The target is an extracellular membrane protein from sordariomyceta that contains a CFEM domain.

Target sequence: MKFLFVLLLTASTAYGCGDNAYRCKHPDKSVNDMWKVTHRICDELKEDDCYCSHWAEYYCDPSGDNINEFKRRCNNEGENWYWSEC

Starting nanobody binder, numbered sequentially along the chain: QVQLQESGGGLVQPGGSLRLSCAASGFTFSNANMYWVRQAPEKGLEWVSTIDPGSGTTYYKDSVKGRFTVSRDNAKNTLYLQMNSLKPEDAAQYYCAAREDNPYDDYEYRGQGTQVTVSS

All structures and effects on binding here are computed predictions, plausible but unmeasured.

Q: Binder R99, in CDR3, rests against target V31, hydrogen-bonds to the A56 backbone and forms a salt bridge with E57. Is R99->G predicted to give a stronger binder, a weaker binder or no change?

A: A far weaker binder, with no reliable bound arrangement, so the starting design stays. Glycine removes the side chain's charge and bulk, and may also loosen the loop.

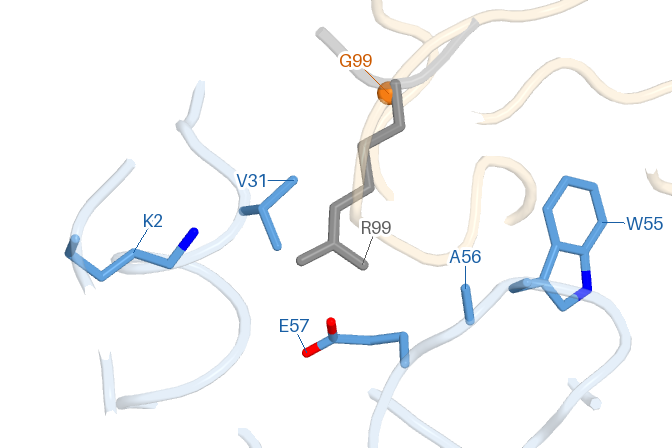
R99->G is laid onto the earlier pose, with the old side chain gray, the new residue orange and target V31, A56 and E57 blue. In every panel, a dashed line is a polar contact in that particular model; the text follows the consensus of the predictions, so the two can differ.

Q: Binder N33, in CDR1, only grazes target A56. Which label fits the predicted effect of N33->Y: beneficial, detrimental or neutral?

A: Beneficial, and this candidate becomes the best design so far. Y33 sits against target A56, whose methyl group probably suits an aromatic ring better than a small amide. Binder D106 gains a hydrogen bond to the target's N32 backbone, while binder D105 loses that bond and its contacts with target S30.

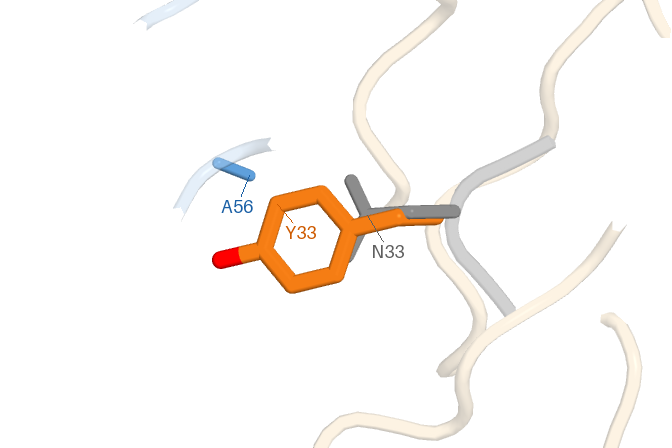
N33->Y is shown beside target A56.

Q: Binder Y59, in CDR2, leans on target S53, while binder R99 meets target V31 and the A56 backbone. Is Y59->W + R99->M expected to bind more tightly than the best design so far?

A: No; predicted binding is far weaker, and the candidate cannot be placed with confidence. Losing arginine's polar tip is a plausible cause, though the bulkier tryptophan could contribute.

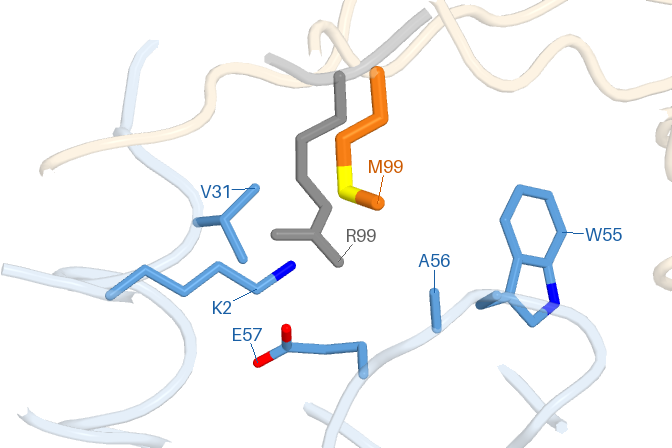
R99->M is shown with target V31, W55, A56 and E57.

Q: In CDR3, binder Y107 lies against target K29 and S30, and binder E108 touches target V31 and forms salt bridges with R23 and K25. Y107->K + E108->Y: keep or toss, on predicted binding?

A: Toss; modelled binding worsens sharply, and no dependable complex emerges. The swaps remove a negative charge and add a positive one beside basic target residues, probably a poor electrostatic match.

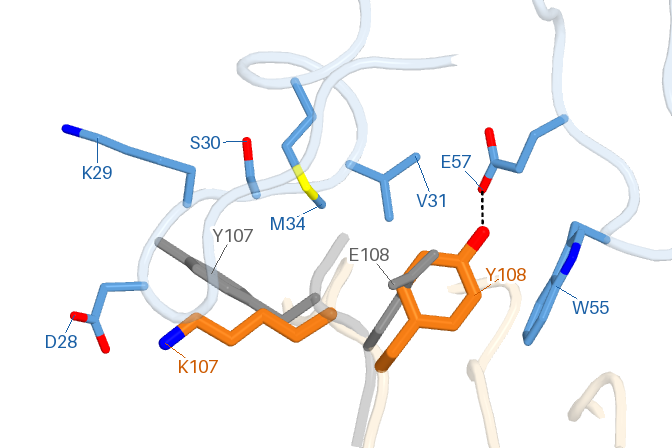
Y107->K + E108->Y is shown with target K29, S30, V31 and E57.

Q: Binder F29, in CDR1, has no steady target contact, whereas binder E108 pairs with target R23 and K25. Where does the prediction put F29->I + E108->F: stronger binder, weaker binder or no change?

A: Much weaker, with the binder's position uncertain. Phenylalanine cannot replace the salt bridges, and changing F29 might disturb the shape of CDR1. Either could be responsible.

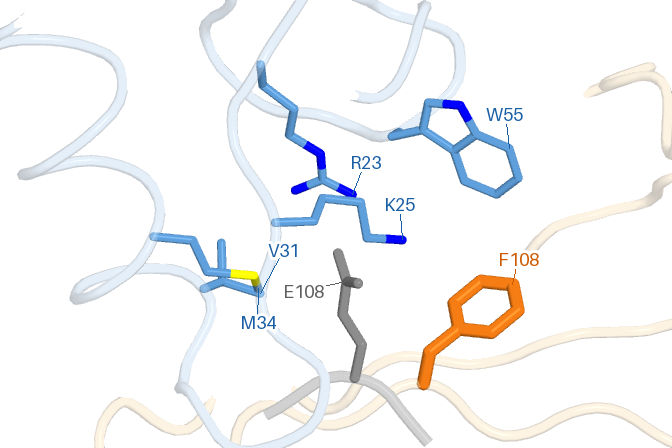
E108->F is shown with target R23, K25 and V31.

Q: Binder Y107 covers target K29 and S30, next to binder E108 and its salt bridges. Is Y107->L + E108->Y predicted to be beneficial, detrimental or neutral?

A: Detrimental. L107 only brushes target K29 and S30. Y108 touches target V31 and E57 and hydrogen-bonds to E57, but the salt bridges are gone, as is binder D106's bond to target N32. The new contacts apparently do not repay those losses.

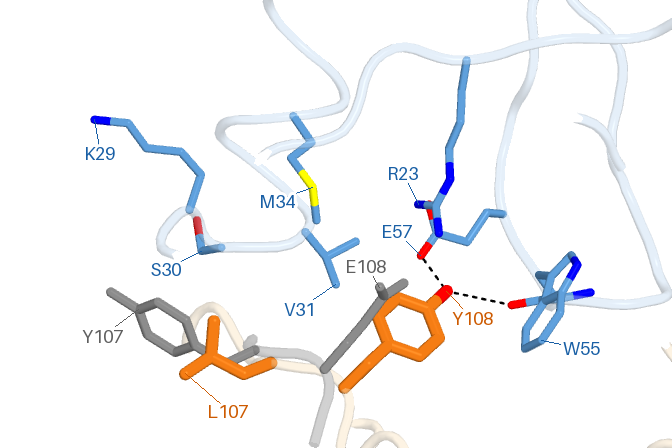
Y107->L + E108->Y is shown with target R23, K29, S30, V31 and E57.

Q: Binder Y35, in CDR1, presses against target W55 and hydrogen-bonds to its backbone. Is the Y35->R variant predicted to bind more tightly than the best design so far?

A: No; computed binding is far weaker, without a trustworthy bound structure. A charged side chain is probably costly to bury against the target's tryptophan.

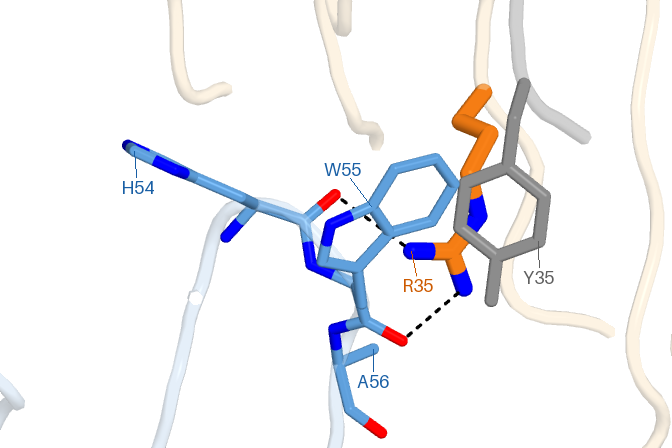
Y35->R is shown with target H54, W55 and A56.

Q: Binder Y107 contacts target K29 and S30, and binder E108 contacts target R23, K25 and V31. Going by predicted binding, is Y107->N + E108->P one to keep or toss?

A: Toss; expected binding falls steeply, and no clear docking remains. Asparagine offers less packing surface, while proline removes the charge and constrains the backbone, so both may hurt.

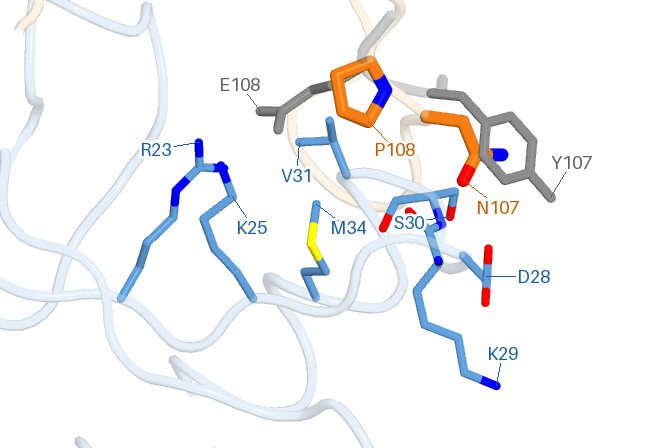
Y107->N + E108->P is laid onto the earlier pose near target R23, K25, K29 and S30.

Q: Binder Y33 rests on target A56, and binder Y107 on target K29 and S30. Which predicted bin takes Y33->N + Y107->F: stronger binder, weaker binder or no change?

A: Weaker binder, by a wide margin and with no reliable placement. Restoring N33 undoes an earlier gain, and F107 lacks tyrosine's hydroxyl. The loss may reflect both.

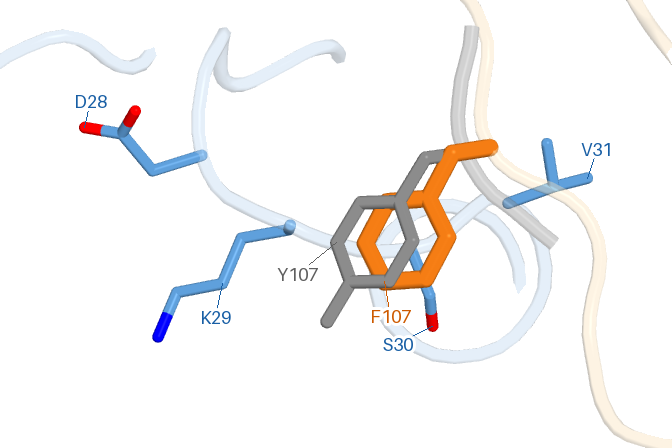
Y107->F is shown with target D28, K29, S30 and V31.

Q: Binder Y35 meets target W55 through packing and a hydrogen bond to its backbone. How should the predicted effect of Y35->L be labelled: beneficial, detrimental or neutral?

A: Beneficial, so L35 joins Y33 in the best design so far. Leucine gives up the hydrogen bond but stays against target W55, which now also touches binder A97 and E108. Binder W47 loses its contact with target W55 and its bond to the H54 backbone, and binder D106 loses its bond to target N32. A smaller, nonpolar side chain probably lets W55 settle in better than tyrosine or arginine does.

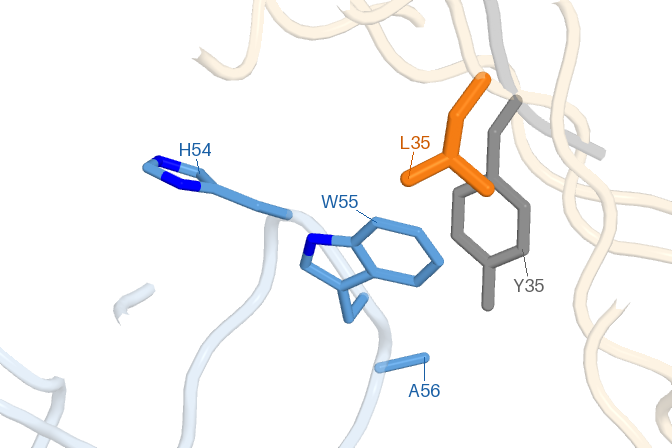
Y35->L is shown with target H54, W55 and A56.

Q: Binder R99 now touches target V31, bonds to the W55 and A56 backbones and pairs with E57. Binder Y107 still meets target K29 and S30. Is R99->I + Y107->L expected to bind more tightly than the best design so far?

A: No; modelled binding is much weaker, and the complex is unresolved. Isoleucine cannot make arginine's polar contacts, and leucine may cover less of the target than tyrosine. Their shares cannot be separated.

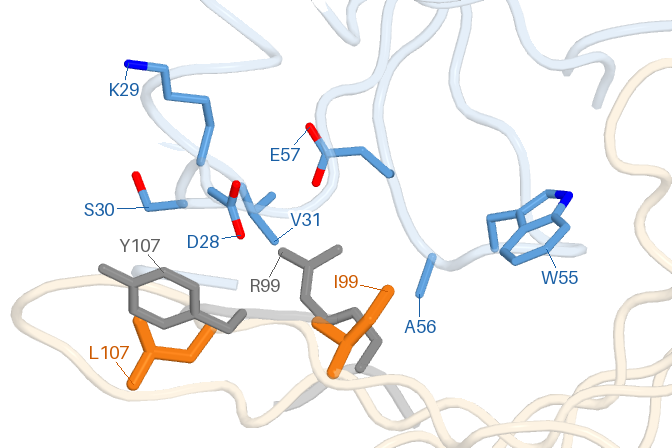
R99->I + Y107->L is shown with target K29, S30, W55, A56 and E57.

Q: Binder Y107 lies along target K29 and S30. Y107->F alone: keep or toss, on predicted binding?

A: Toss; computed binding worsens. F107 touches the same residues, so the contacts do not explain the loss. The hydroxyl seems to matter even though no hydrogen bond from it to the target is seen.

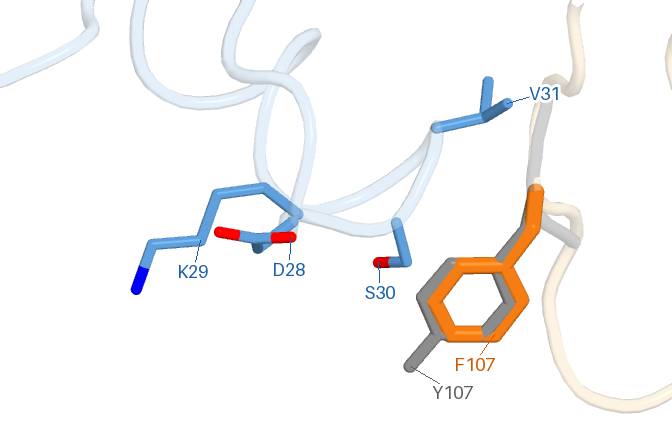
Y107->F is shown beside target D28, K29, S30 and V31.

Q: Binder G54, in CDR2, makes no lasting target contact, while binder Y107 meets target K29 and S30. Is G54->R + Y107->L modelled as a stronger binder, a weaker binder or no change?

A: A far weaker binder, with no convincing fit. Losing Y107 is the likelier cause, since even phenylalanine falls short there, but this candidate does not isolate it.

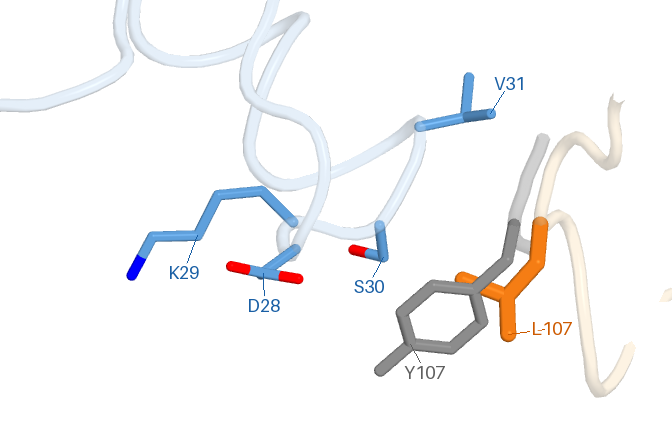
Y107->L is shown with target D28, K29, S30 and V31.

Q: Binder G54 has no steady partner on the target, and binder N102, in CDR3, just skims target K2. Is the predicted effect of G54->R + N102->L beneficial, detrimental or neutral?

A: Beneficial, and both swaps are carried forward with Y33 and L35. Neither new residue touches the target consistently, so the contacts leave the gain unexplained, and neither swap can take sole credit.

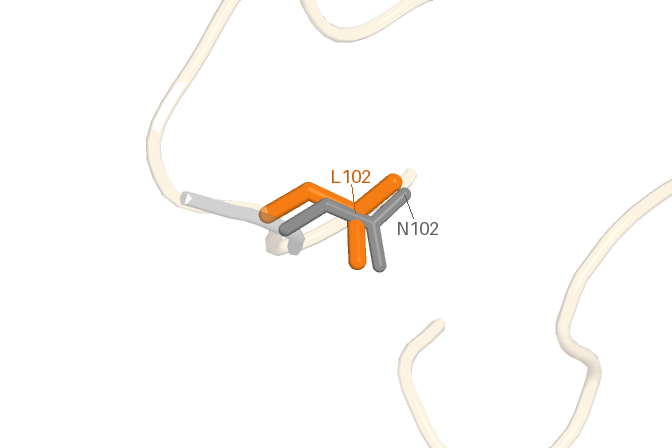
N102->L is shown with no target residue near enough to draw.

Q: Binder R99 engages target V31, E57 and the backbones of W55 and A56. Is the R99->P variant predicted to hold the target more tightly than the best design so far?

A: No; expected binding is far weaker, and no bound position is dependable. Like glycine, proline lacks arginine's reach, charge and side-chain hydrogen bonds, which probably explains both results. It may also distort CDR3.

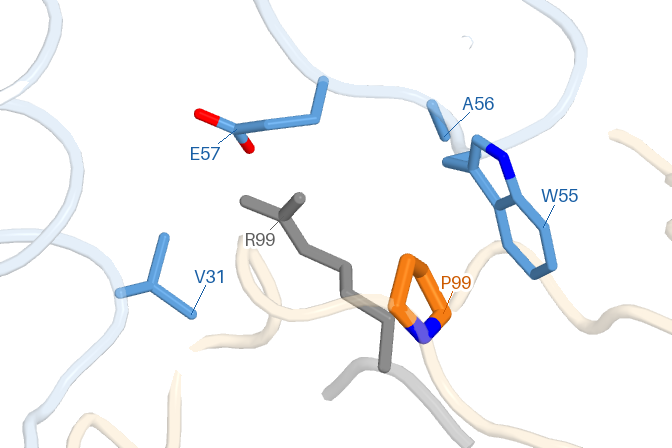
R99->P is shown with target V31, W55, A56 and E57.

Q: Binder Y107 touches target K29 and S30, and binder E108 now meets target W55 as well as R23, K25 and V31. Y107->L + E108->Y on this updated design: keep or toss, on predicted binding?

A: Toss; modelled binding worsens greatly, and this time the binder cannot be placed reliably. The swaps adopted since this pair was first tried apparently do not make up for losing Y107 and the E108 salt bridges.

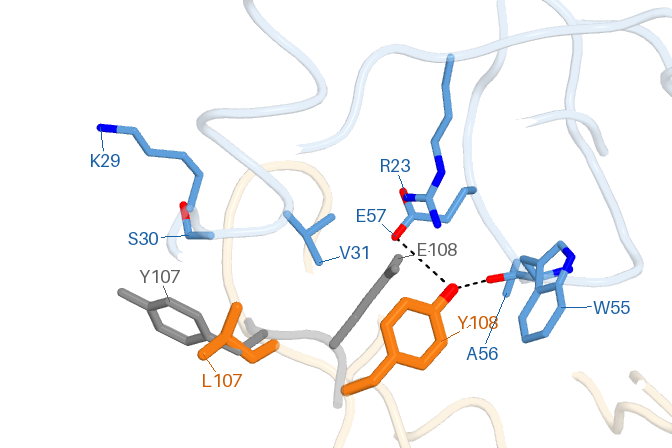
Y107->L + E108->Y is shown with target R23, K29, S30, V31 and W55.

Q: Binder Y33 sits against target A56. Does the prediction sort Y33->S under stronger binder, weaker binder or no change?

A: Much weaker binder, with no well-defined complex. Serine is probably too short to cover A56, consistent with the small asparagine also doing less well than tyrosine.

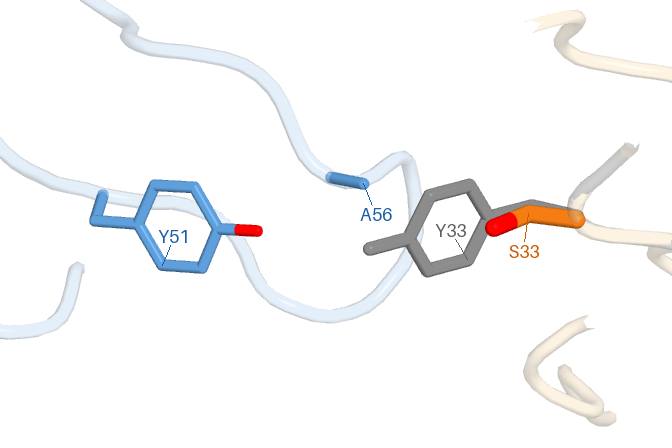
Y33->S is laid onto the earlier pose near target Y51 and A56.

Q: Binder Y33 touches target A56, and binder R99 reaches target V31, W55, A56 and E57. Which predicted label suits Y33->K + R99->Y: beneficial, detrimental or neutral?

A: Strongly detrimental, leaving the docking uncertain. Lysine lacks the flat ring that meets A56, and tyrosine cannot form the salt bridge to E57. Either loss might suffice.

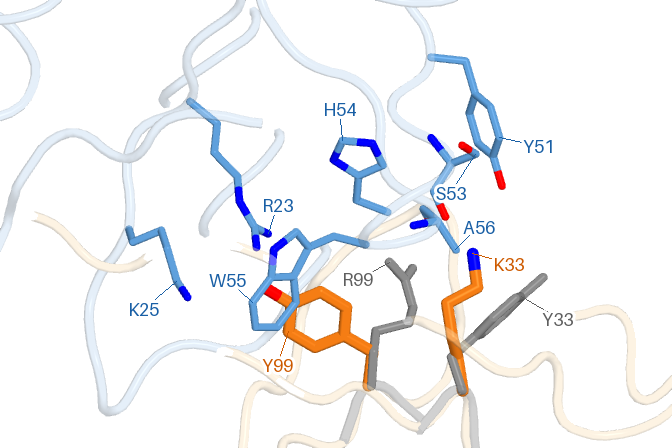
Y33->K + R99->Y is laid onto the earlier pose near target R23, K25, Y51, W55 and A56.

The best design overall carries N33->Y + Y35->L + G54->R + N102->L. It is predicted to bind far better than the starting design, with moderate confidence in its modelled interface.

Final sequence: QVQLQESGGGLVQPGGSLRLSCAASGFTFSNAYMLWVRQAPEKGLEWVSTIDPRSGTTYYKDSVKGRFTVSRDNAKNTLYLQMNSLKPEDAAQYYCAAREDLPYDDYEYRGQGTQVTVSS

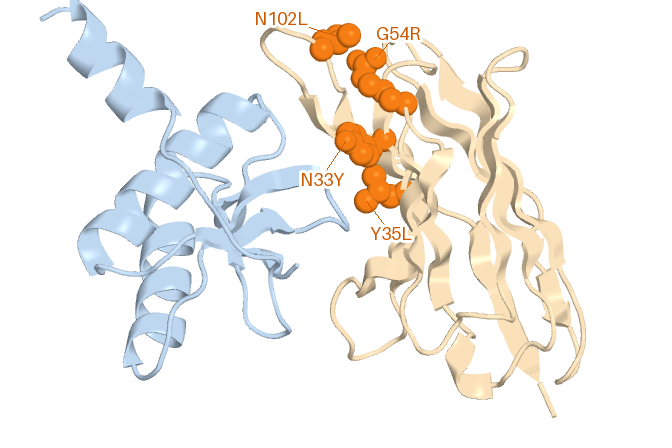
The final complex shows the target in pale blue and the binder in pale orange, with side chains that differ from the start as orange spheres.

Against this target, the predictions favor a binder that grips both the S53 to E57 stretch and the region from R23 to V31. On the first, they favor tyrosine at binder position 33 against target A56, and a compact, nonpolar leucine at 35, which joins binder A97 and E108 around target W55. Binder W47 and T50 contact target H54, and binder Y59 contacts target S53, though none is tested alone.

In CDR3, the predictions favor arginine at 99, reaching target E57 and the W55 and A56 backbones, and tyrosine at 107, hydroxyl included, against target K29 and S30. Glutamate at 108 appears to suit target R23 and K25, although it is only ever swapped alongside another residue. Binder D105 and D106 add untested contacts with target S30 and V31, and binder R54 and L102 are favored as a pair for unclear reasons.

The predictions argue against small polar residues at binder position 33, arginine at 35, replacing Y107 even with phenylalanine, and removing the charge at 99 or 108.